Scientist: The target is a tellurite resistance-like domain-containing protein from Alphaproteobacteria.

Target sequence: MTTDLPDGIKPYKRTATFSEDTVPAGLLAEHSTKDGVWGLIRIEEGKLRYVVTDPRRASTEVLLTPECEPGVVEPTILHRVEPVGAVRFHVQFLRVADATPFADKDEGGAHDQR

Starting antibody Fv, numbered sequentially along each chain: VH: QLQLQESGPGLVKPSETLTLTCTVSGGSVSDERFSWVWIRQPPGKGLEWIGHIFDEELTFYNPSLKSRVTVSVDTSKNQFSLKLNSVAATDTALYYCARSSPSLGPLAFDIWGQGTLVTVSS VL: QSALTQPASVSGSPGQSITISCTGTSSDIGRYNWVSWYQQHPGKAPELMIYKVSKRPSGVSDRFSGSKSGNTASLTISGLQAEDEADYYCSSFASSNNQVFGGGTKLTVL

Predicted structure:
């Protein structure tokens, strides 16, 4: 996975640390971030499988560990995660720092867009 | 002690937007331990989950509805809400809000509202 | 389809044990241990009876037990009582749909 973050992207939110027992089920199912919202999947302990399922990308599966670069989530790209045994991880969300959130506004928390 | 109460219109015309709210009492909608769910039940039929909100960035929807549905939280009113666009007769159902707790796993809903019937009819 | 299959109805007499099945696939029940069961009396909201396949919430009678084998989850009610007459729904995680429910089973106590 290449780390293709655009210039000017800054973190604005970090989730709580999840375990294999506390991870939101929606992250285990196919989902995406909103337009303009990037994610970094950071493994604190253990292993997490990161699977890109979007037809606009080659199907990929990466095993993330604390020693890897963070998993990069592109805006709107369908993906999911899968714990491999015990794990601790969090997600850091990023967007353009000096602009309003990406065009067309927040769709009330929906991850899936057009 | 925690209670959930749905509110909203009982009748909505086809093609309009359905908006429902769930008021949380005896607890806080912003309590990070919990997450909030909308589920519906057409008359005489089974249950269908609609959406599940953990926070603004962690909101998940039933794929069959996701093009039409939005779930959101209003912390100042201690509420979470459902908007369903472009309703049709098949959206007639009893709508429930519910709570999910990490101690029960991510998919178990331990506290439910009493439900509110929404009829889609011209 | 990832819908879970339940029998439309089951019946039993007071004091007997009955079992309600919930059959899915290797992509849901067969893969994950996040099966829940709900009881719903007429005119009432569903109530959680079993979570994580076999665990009971506080306040739920130990007459209710859950299990699974392969792609089929089961709810067993022992010592059947008249108040157990209700509709019962199973649910499971499925990676394509997040959550799926069974169609429901009407339990009649004779």

Colleague: Every structure and binding effect we discuss is computed, and none is measured.

Scientist: What does H:p.Asp55Asn + L:p.Asn98Val do, in heavy-chain CDR-H2 and light-chain CDR-L3?

Colleague: Computed binding goes down sharply. H:Asp55 forms a salt bridge with target Lys13, while L:Asn98 only grazes target Ala25, Gly26 and Ala29. Losing the charge may matter, but the mutant cannot be placed reliably on the target, and either edit could be responsible.

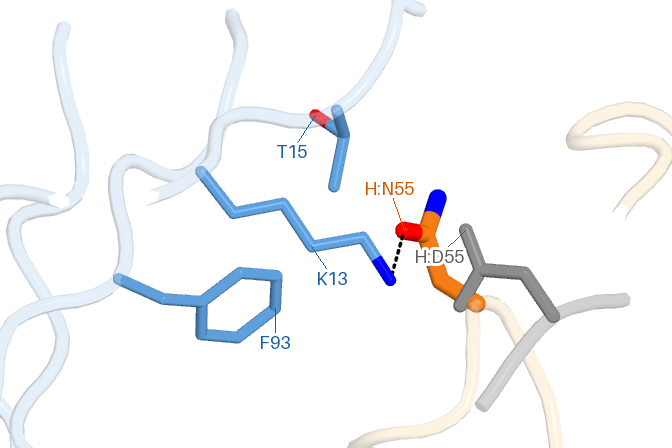
H:p.Asp55Asn near target Lys13, Thr15 and Phe93, with the old side chain gray, the new one orange and target residues blue. In every panel, a dashed line is a polar contact in that particular model; the discussion ignores those that don't recur across predictions.

Scientist: And H:p.Phe60Tyr, in CDR-H2?

Colleague: That mutant is inferior by the score. H:Phe60 rests against target Gly26, Leu27 and His31. Tyrosine loses Leu27, and the binder shifts, forming new contacts elsewhere but taking L:Phe93 off target Ala25. The added hydroxyl may suit this partly nonpolar spot poorly.

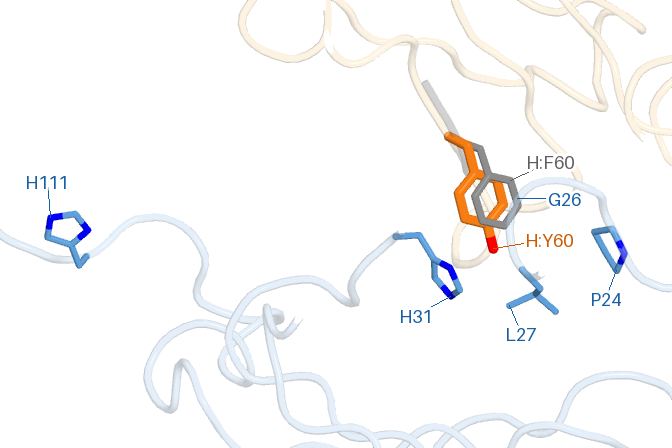
H:p.Phe60Tyr beside target Gly26, Leu27 and His31.

Scientist: What about L:p.Phe93Asp, in CDR-L3?

Colleague: Computed binding goes down a long way. The original ring covers target Ala25, Leu28 and Ala29, and with aspartate no dependable binding arrangement emerges. I infer that a small, charged group, which is costly to strip of water, is a poor partner for those hydrophobic residues.

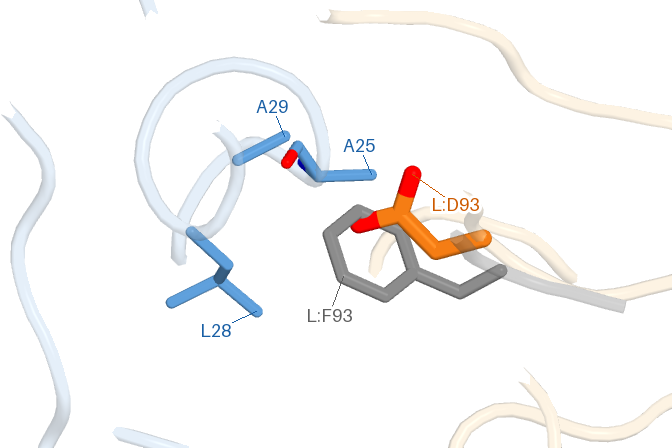
L:p.Phe93Asp with target Ala25, Leu28 and Ala29.

Scientist: How does H:p.Phe54Ile + H:p.Leu107Phe fare, across CDR-H2 and CDR-H3?

Colleague: By the score, it is inferior. H:Ile54 still meets target Pro24, and H:Phe107 still meets target Ala25, but H:Leu58 loses target Leu27. Both edits preserve hydrophobic character, so shape may be the issue, though I cannot say at which position.

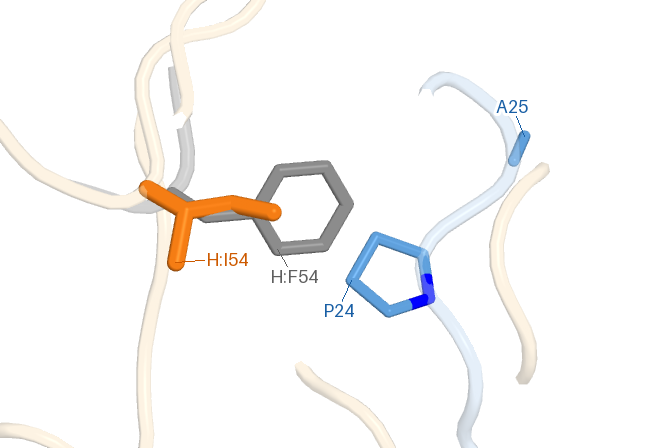
H:p.Phe54Ile next to target Pro24 and Ala25.

Scientist: What happens with H:p.Thr59Val + L:p.Trp34Met, in CDR-H2 and CDR-L1?

Colleague: Computed binding goes up, and this mutant becomes the parent sequence. H:Thr59 has no consistent partner, whereas valine brushes the target's tail from Ala110 to Gln113. The flexible L:Met34 lies against target Leu28, as the bulkier tryptophan does. H:Leu58 trades target Leu27 for Thr15, and H:Asp55 loses its salt bridge. These mixed changes neither explain the gain clearly nor single out one edit.

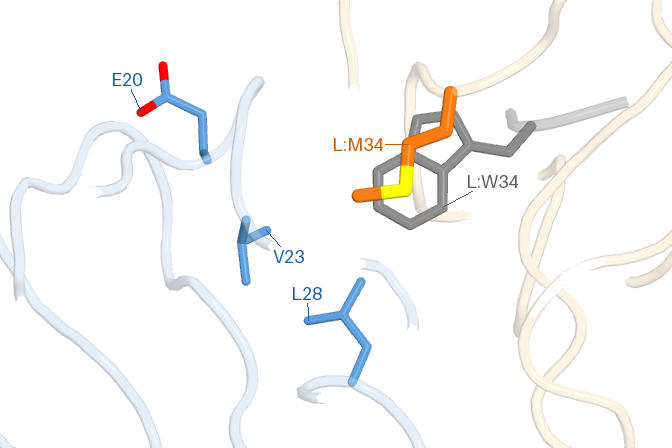
L:p.Trp34Met with target Glu20, Val23 and Leu28.

Scientist: From that parent sequence, what does H:p.Leu58Ile + L:p.Phe93Tyr give?

Colleague: A mutant that is far inferior by the score. H:Ile58 keeps leucine's contacts with target Thr15, Phe18 and Phe93 and adds Ala110. L:Tyr93 retains the ring's packing and adds a hydrogen bond to the backbone of target Leu28. The contacts don't account for the drop, although altered branching or a partly buried hydroxyl might carry a cost.

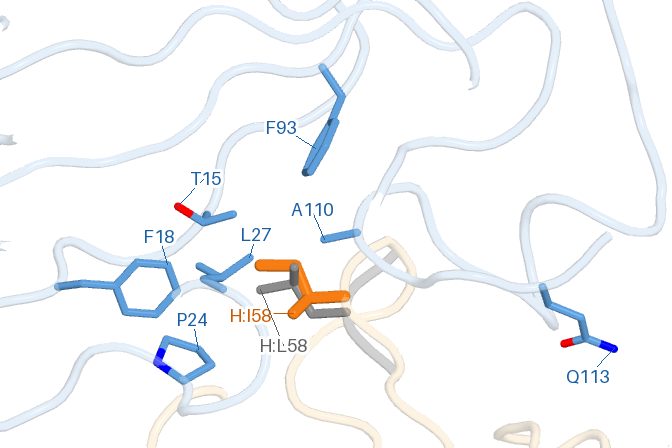
H:p.Leu58Ile among target Thr15, Phe18, Phe93 and Ala110.

Scientist: And the CDR-H2 neighbours, H:p.Glu57Asn + H:p.Leu58Asn?

Colleague: They send computed binding steeply down. H:Glu57 hydrogen-bonds to target Tyr12 and lies against Tyr12, Lys13 and Phe93, while H:Leu58 covers the adjoining patch. The mutant's placement is uncertain. Two short amides probably cannot replace glutamate's reach and leucine's nonpolar surface, but the two effects are not separated.

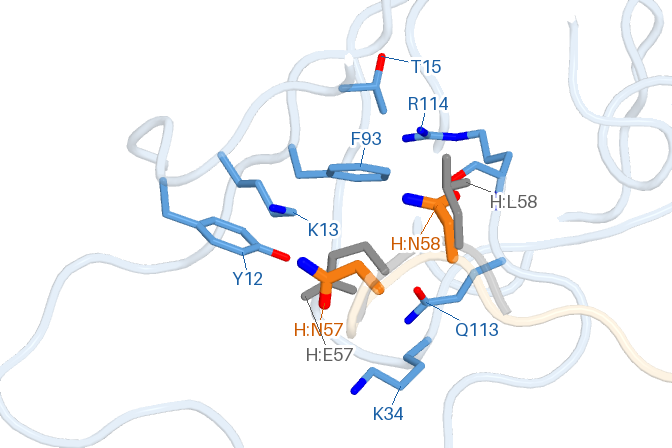
H:p.Glu57Asn + H:p.Leu58Asn overlaid on the parent sequence's pose, near target Tyr12, Lys13, Thr15 and Phe93.

Scientist: What comes of H:p.Glu56Lys + H:p.Pro106Thr?

Colleague: It is markedly inferior by the score. H:Glu56 sits against target Lys13, and H:Pro106 in CDR-H3 skims target Asp21 through Ala25. There is no trustworthy model of the mutant complex. Lysine could repel target Lys13, or removing proline could loosen the loop, or both.

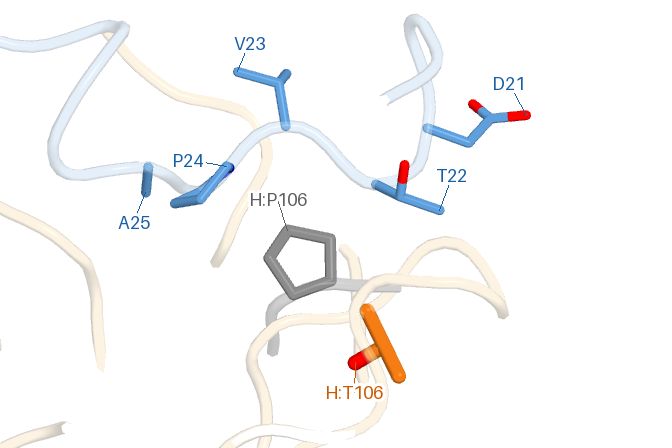
H:p.Pro106Thr alongside target Asp21 through Ala25.

Scientist: How about H:p.Val59Thr + L:p.Phe93Glu?

Colleague: Computed binding goes down heavily. The restored H:Thr59 only grazes target Asp112, and L:Glu93 keeps target Ala25 while losing Leu28 and Ala29. The binder moves, L:Met34 swaps target Leu28 for Asp21, and the H:Asp55 salt bridge returns. The earlier aspartate mutant makes me suspect the glutamate, although it is not isolated here.

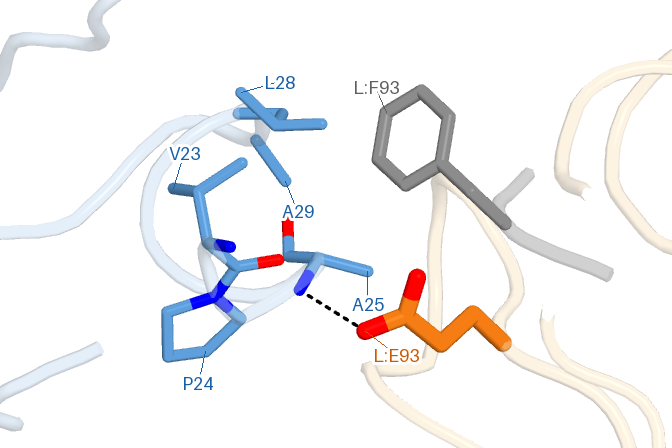
L:p.Phe93Glu with target Ala25, Leu28 and Ala29.

Scientist: What does H:p.Phe60Tyr do in the current parent sequence?

Colleague: Here it is far inferior by the score. Phenylalanine contacts target Gly26, Leu27 and Gln113, while tyrosine contacts Gly26 and His31. As the binder shifts, two salt bridges form, but H:Leu58 leaves target Thr15 and L:Tyr32 leaves target Leu28. Losing target Leu27 in both backgrounds suggests that the hydroxyl unseats the ring.

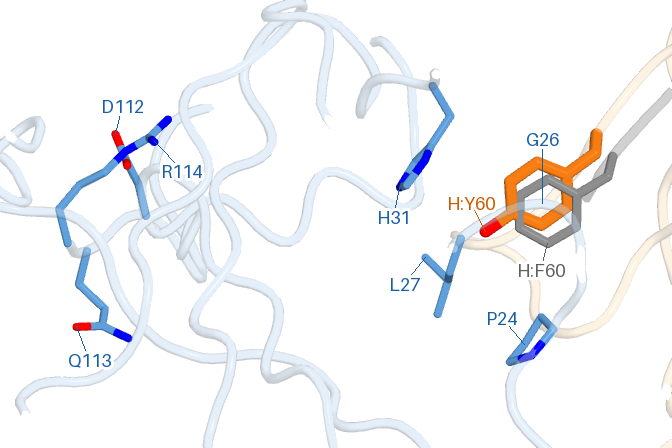
H:p.Phe60Tyr near target Gly26, Leu27, His31 and Gln113.

Scientist: And L:p.Tyr32Ser, in CDR-L1?

Colleague: Computed binding goes down substantially. Tyrosine leans on target Leu28, whereas serine makes no lasting contact. The binder repositions, with L:Met34 and L:Phe93 also losing that leucine and H:Glu57 losing its packing against target Lys13. The large ring may help support the surrounding interface.

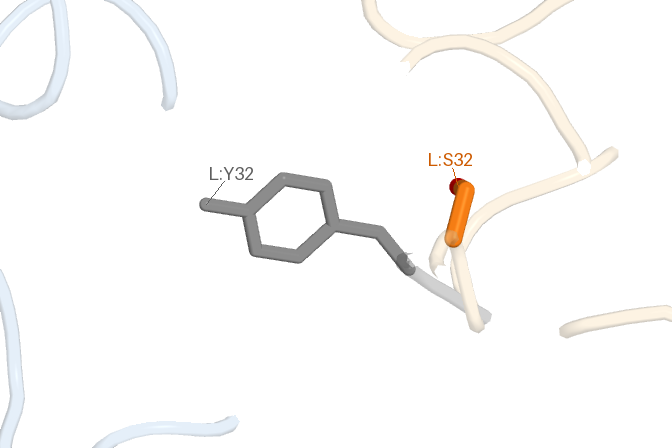
L:p.Tyr32Ser, with the earlier binder superimposed on the new pose and no target residue near enough to draw.

Scientist: Next door, what is the effect of L:p.Arg31Gln?

Colleague: The mutant comes out inferior by the score. L:Arg31 forms a salt bridge with target Glu82, though it also lies near the like charges of target Arg49 and Arg80. Glutamine engages none of them steadily, and the shifted binder loses the hydrogen bond from L:Asn98 to the backbone of target Gly26. Relieving repulsion apparently does not repay what is lost.

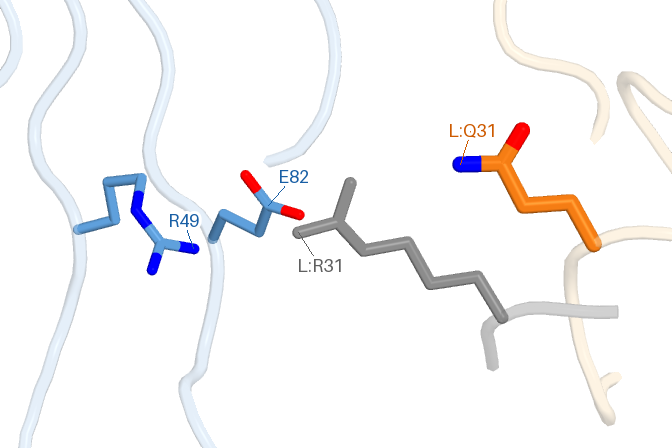
L:p.Arg31Gln with target Arg49 and Glu82.

Scientist: Back in CDR-H2, how does H:p.Asp55Gly do?

Colleague: It takes computed binding a long way down. In this parent sequence aspartate rests against target Lys13, which glycine hardly reaches. The binder settles differently, giving that lysine salt bridges with H:Glu32 and H:Glu57, but H:Leu58 loses target Thr15 and Phe18. Aspartate may therefore help position the loop as well as supplying charge.

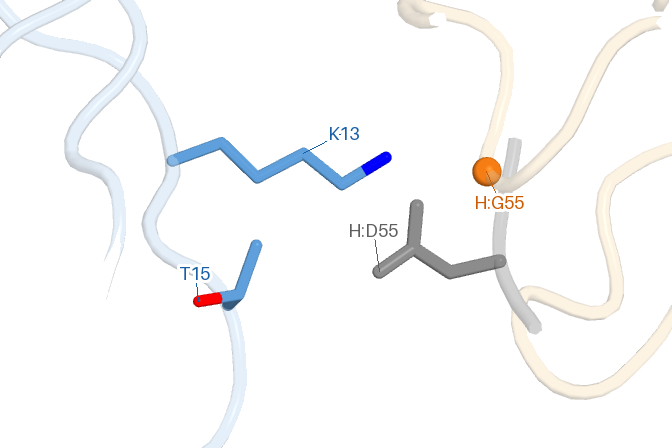
H:p.Asp55Gly beside target Lys13 and Thr15.

Scientist: What about H:p.Phe60Tyr + L:p.Phe93Leu?

Colleague: By the score, the pair is greatly inferior. H:Tyr60 again exchanges target Leu27 and Gln113 for His31, while L:Leu93 holds target Ala25 and Leu28 but loses Ala29. The binder shifts, drawing L:Tyr32 and L:Met34 off target Leu28. The tyrosine edit alone already causes a large drop, so the leucine edit's share is unclear.

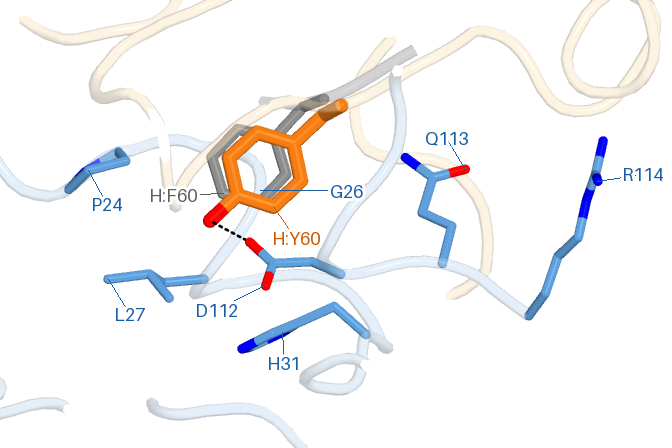
H:p.Phe60Tyr in the double mutant, with target Gly26, Leu27, His31 and Gln113.

Scientist: How does L:p.Tyr32Met turn out?

Colleague: Computed binding goes down. Tyrosine's packing against target Leu28 dwindles to a glancing touch. The penalty is smaller than with serine, which suggests that a long nonpolar side chain replaces part of what the ring provides.

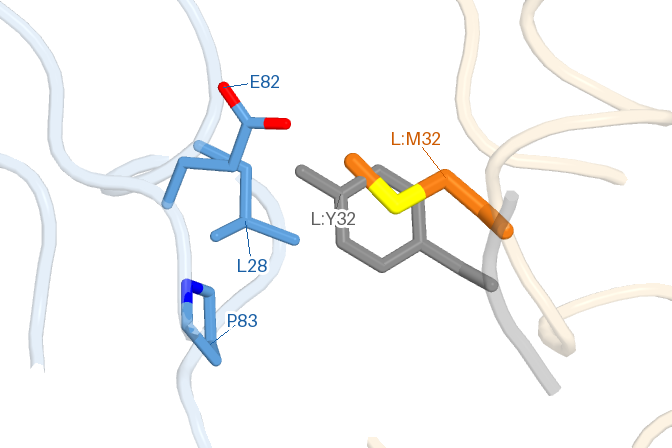
L:p.Tyr32Met near target Leu28, Glu82 and Pro83.

Scientist: And L:p.Gln99Tyr, in CDR-L3?

Colleague: That mutant is superior by the score, so the edit joins the parent sequence. Glutamine presses against target Ala25, whereas tyrosine only brushes it. Elsewhere, H:Asp55 regains its salt bridge with target Lys13, H:Pro102 meets target Thr22, and H:Pro106 meets target Ala25. Meanwhile L:Tyr32, L:Met34 and L:Phe93 all lose target Leu28. The benefit may be indirect, through better seating of the heavy-chain loops.

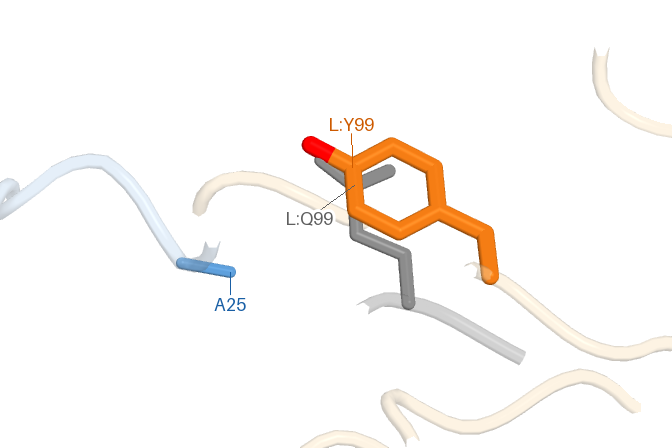
L:p.Gln99Tyr next to target Ala25.

Scientist: On that background, what does L:p.Phe93Leu do alone?

Colleague: Computed binding goes down sharply. Phenylalanine spans target Ala25 and Ala29, but leucine reaches only Ala25, which L:Tyr99 now also lies against. Hydrophobicity alone seems insufficient here, and the broad, flat ring probably matters.

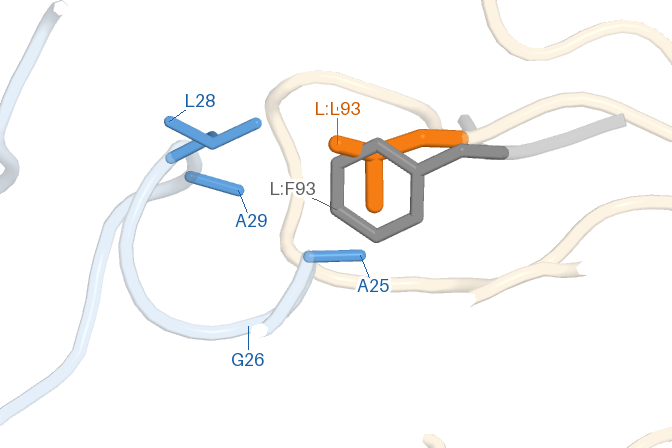
L:p.Phe93Leu with target Ala25, Gly26, Leu28 and Ala29.

Scientist: Which design is best overall?

Colleague: The one carrying H:p.Thr59Val + L:p.Trp34Met + L:p.Gln99Tyr. It is far superior to the start by the score, and its interface is predicted with confidence.

Final sequence: VH: QLQLQESGPGLVKPSETLTLTCTVSGGSVSDERFSWVWIRQPPGKGLEWIGHIFDEELVFYNPSLKSRVTVSVDTSKNQFSLKLNSVAATDTALYYCARSSPSLGPLAFDIWGQGTLVTVSS VL: QSALTQPASVSGSPGQSITISCTGTSSDIGRYNMVSWYQQHPGKAPELMIYKVSKRPSGVSDRFSGSKSGNTASLTISGLQAEDEADYYCSSFASSNNYVFGGGTKLTVL

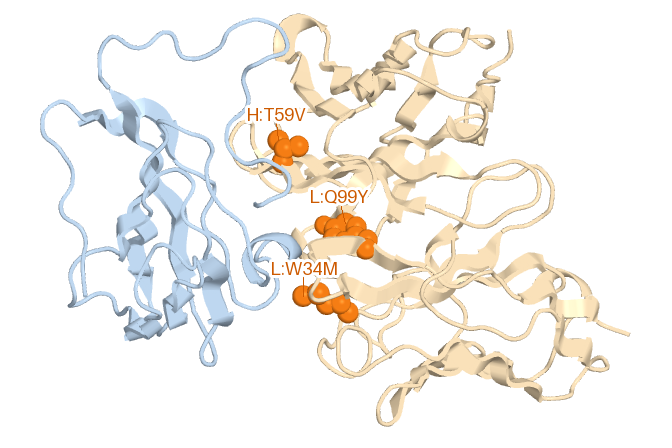
The whole final complex, with the target pale blue, the binder pale orange and side chains that differ from the start as orange spheres.

Scientist: So what does this target want from a binder?

Colleague: The predictions favor a CDR-H2 that combines acidic and nonpolar side chains. H:Asp55 pairs with target Lys13, and H:Glu57 hydrogen-bonds to target Tyr12. H:Leu58 covers target Thr15, Phe18 and Phe93, H:Phe54 meets target Pro24, and H:Phe60 lies on target Gly26 and Leu27. In CDR-H3, H:Pro102 and H:Pro106 add compact packing against target Thr22 and Ala25.

On the light chain, they favor the plain aromatic ring of L:Phe93 over target Ala25 and Ala29, with L:Asn97 hydrogen-bonding to the nearby target backbone. L:Arg31 and L:Tyr32 outperform their tested replacements, and L:Tyr99 helps despite little direct contact. H:Val59 and L:Met34 are supported only as a pair.

They disfavor a hydroxyl on H:Phe60, an acid or leucine in place of L:Phe93, and cutting back H:Asp55 or L:Tyr32. Several mutants gain salt bridges or hydrogen bonds while computed binding goes down, so a new polar contact needs weighing against the fit of the whole interface.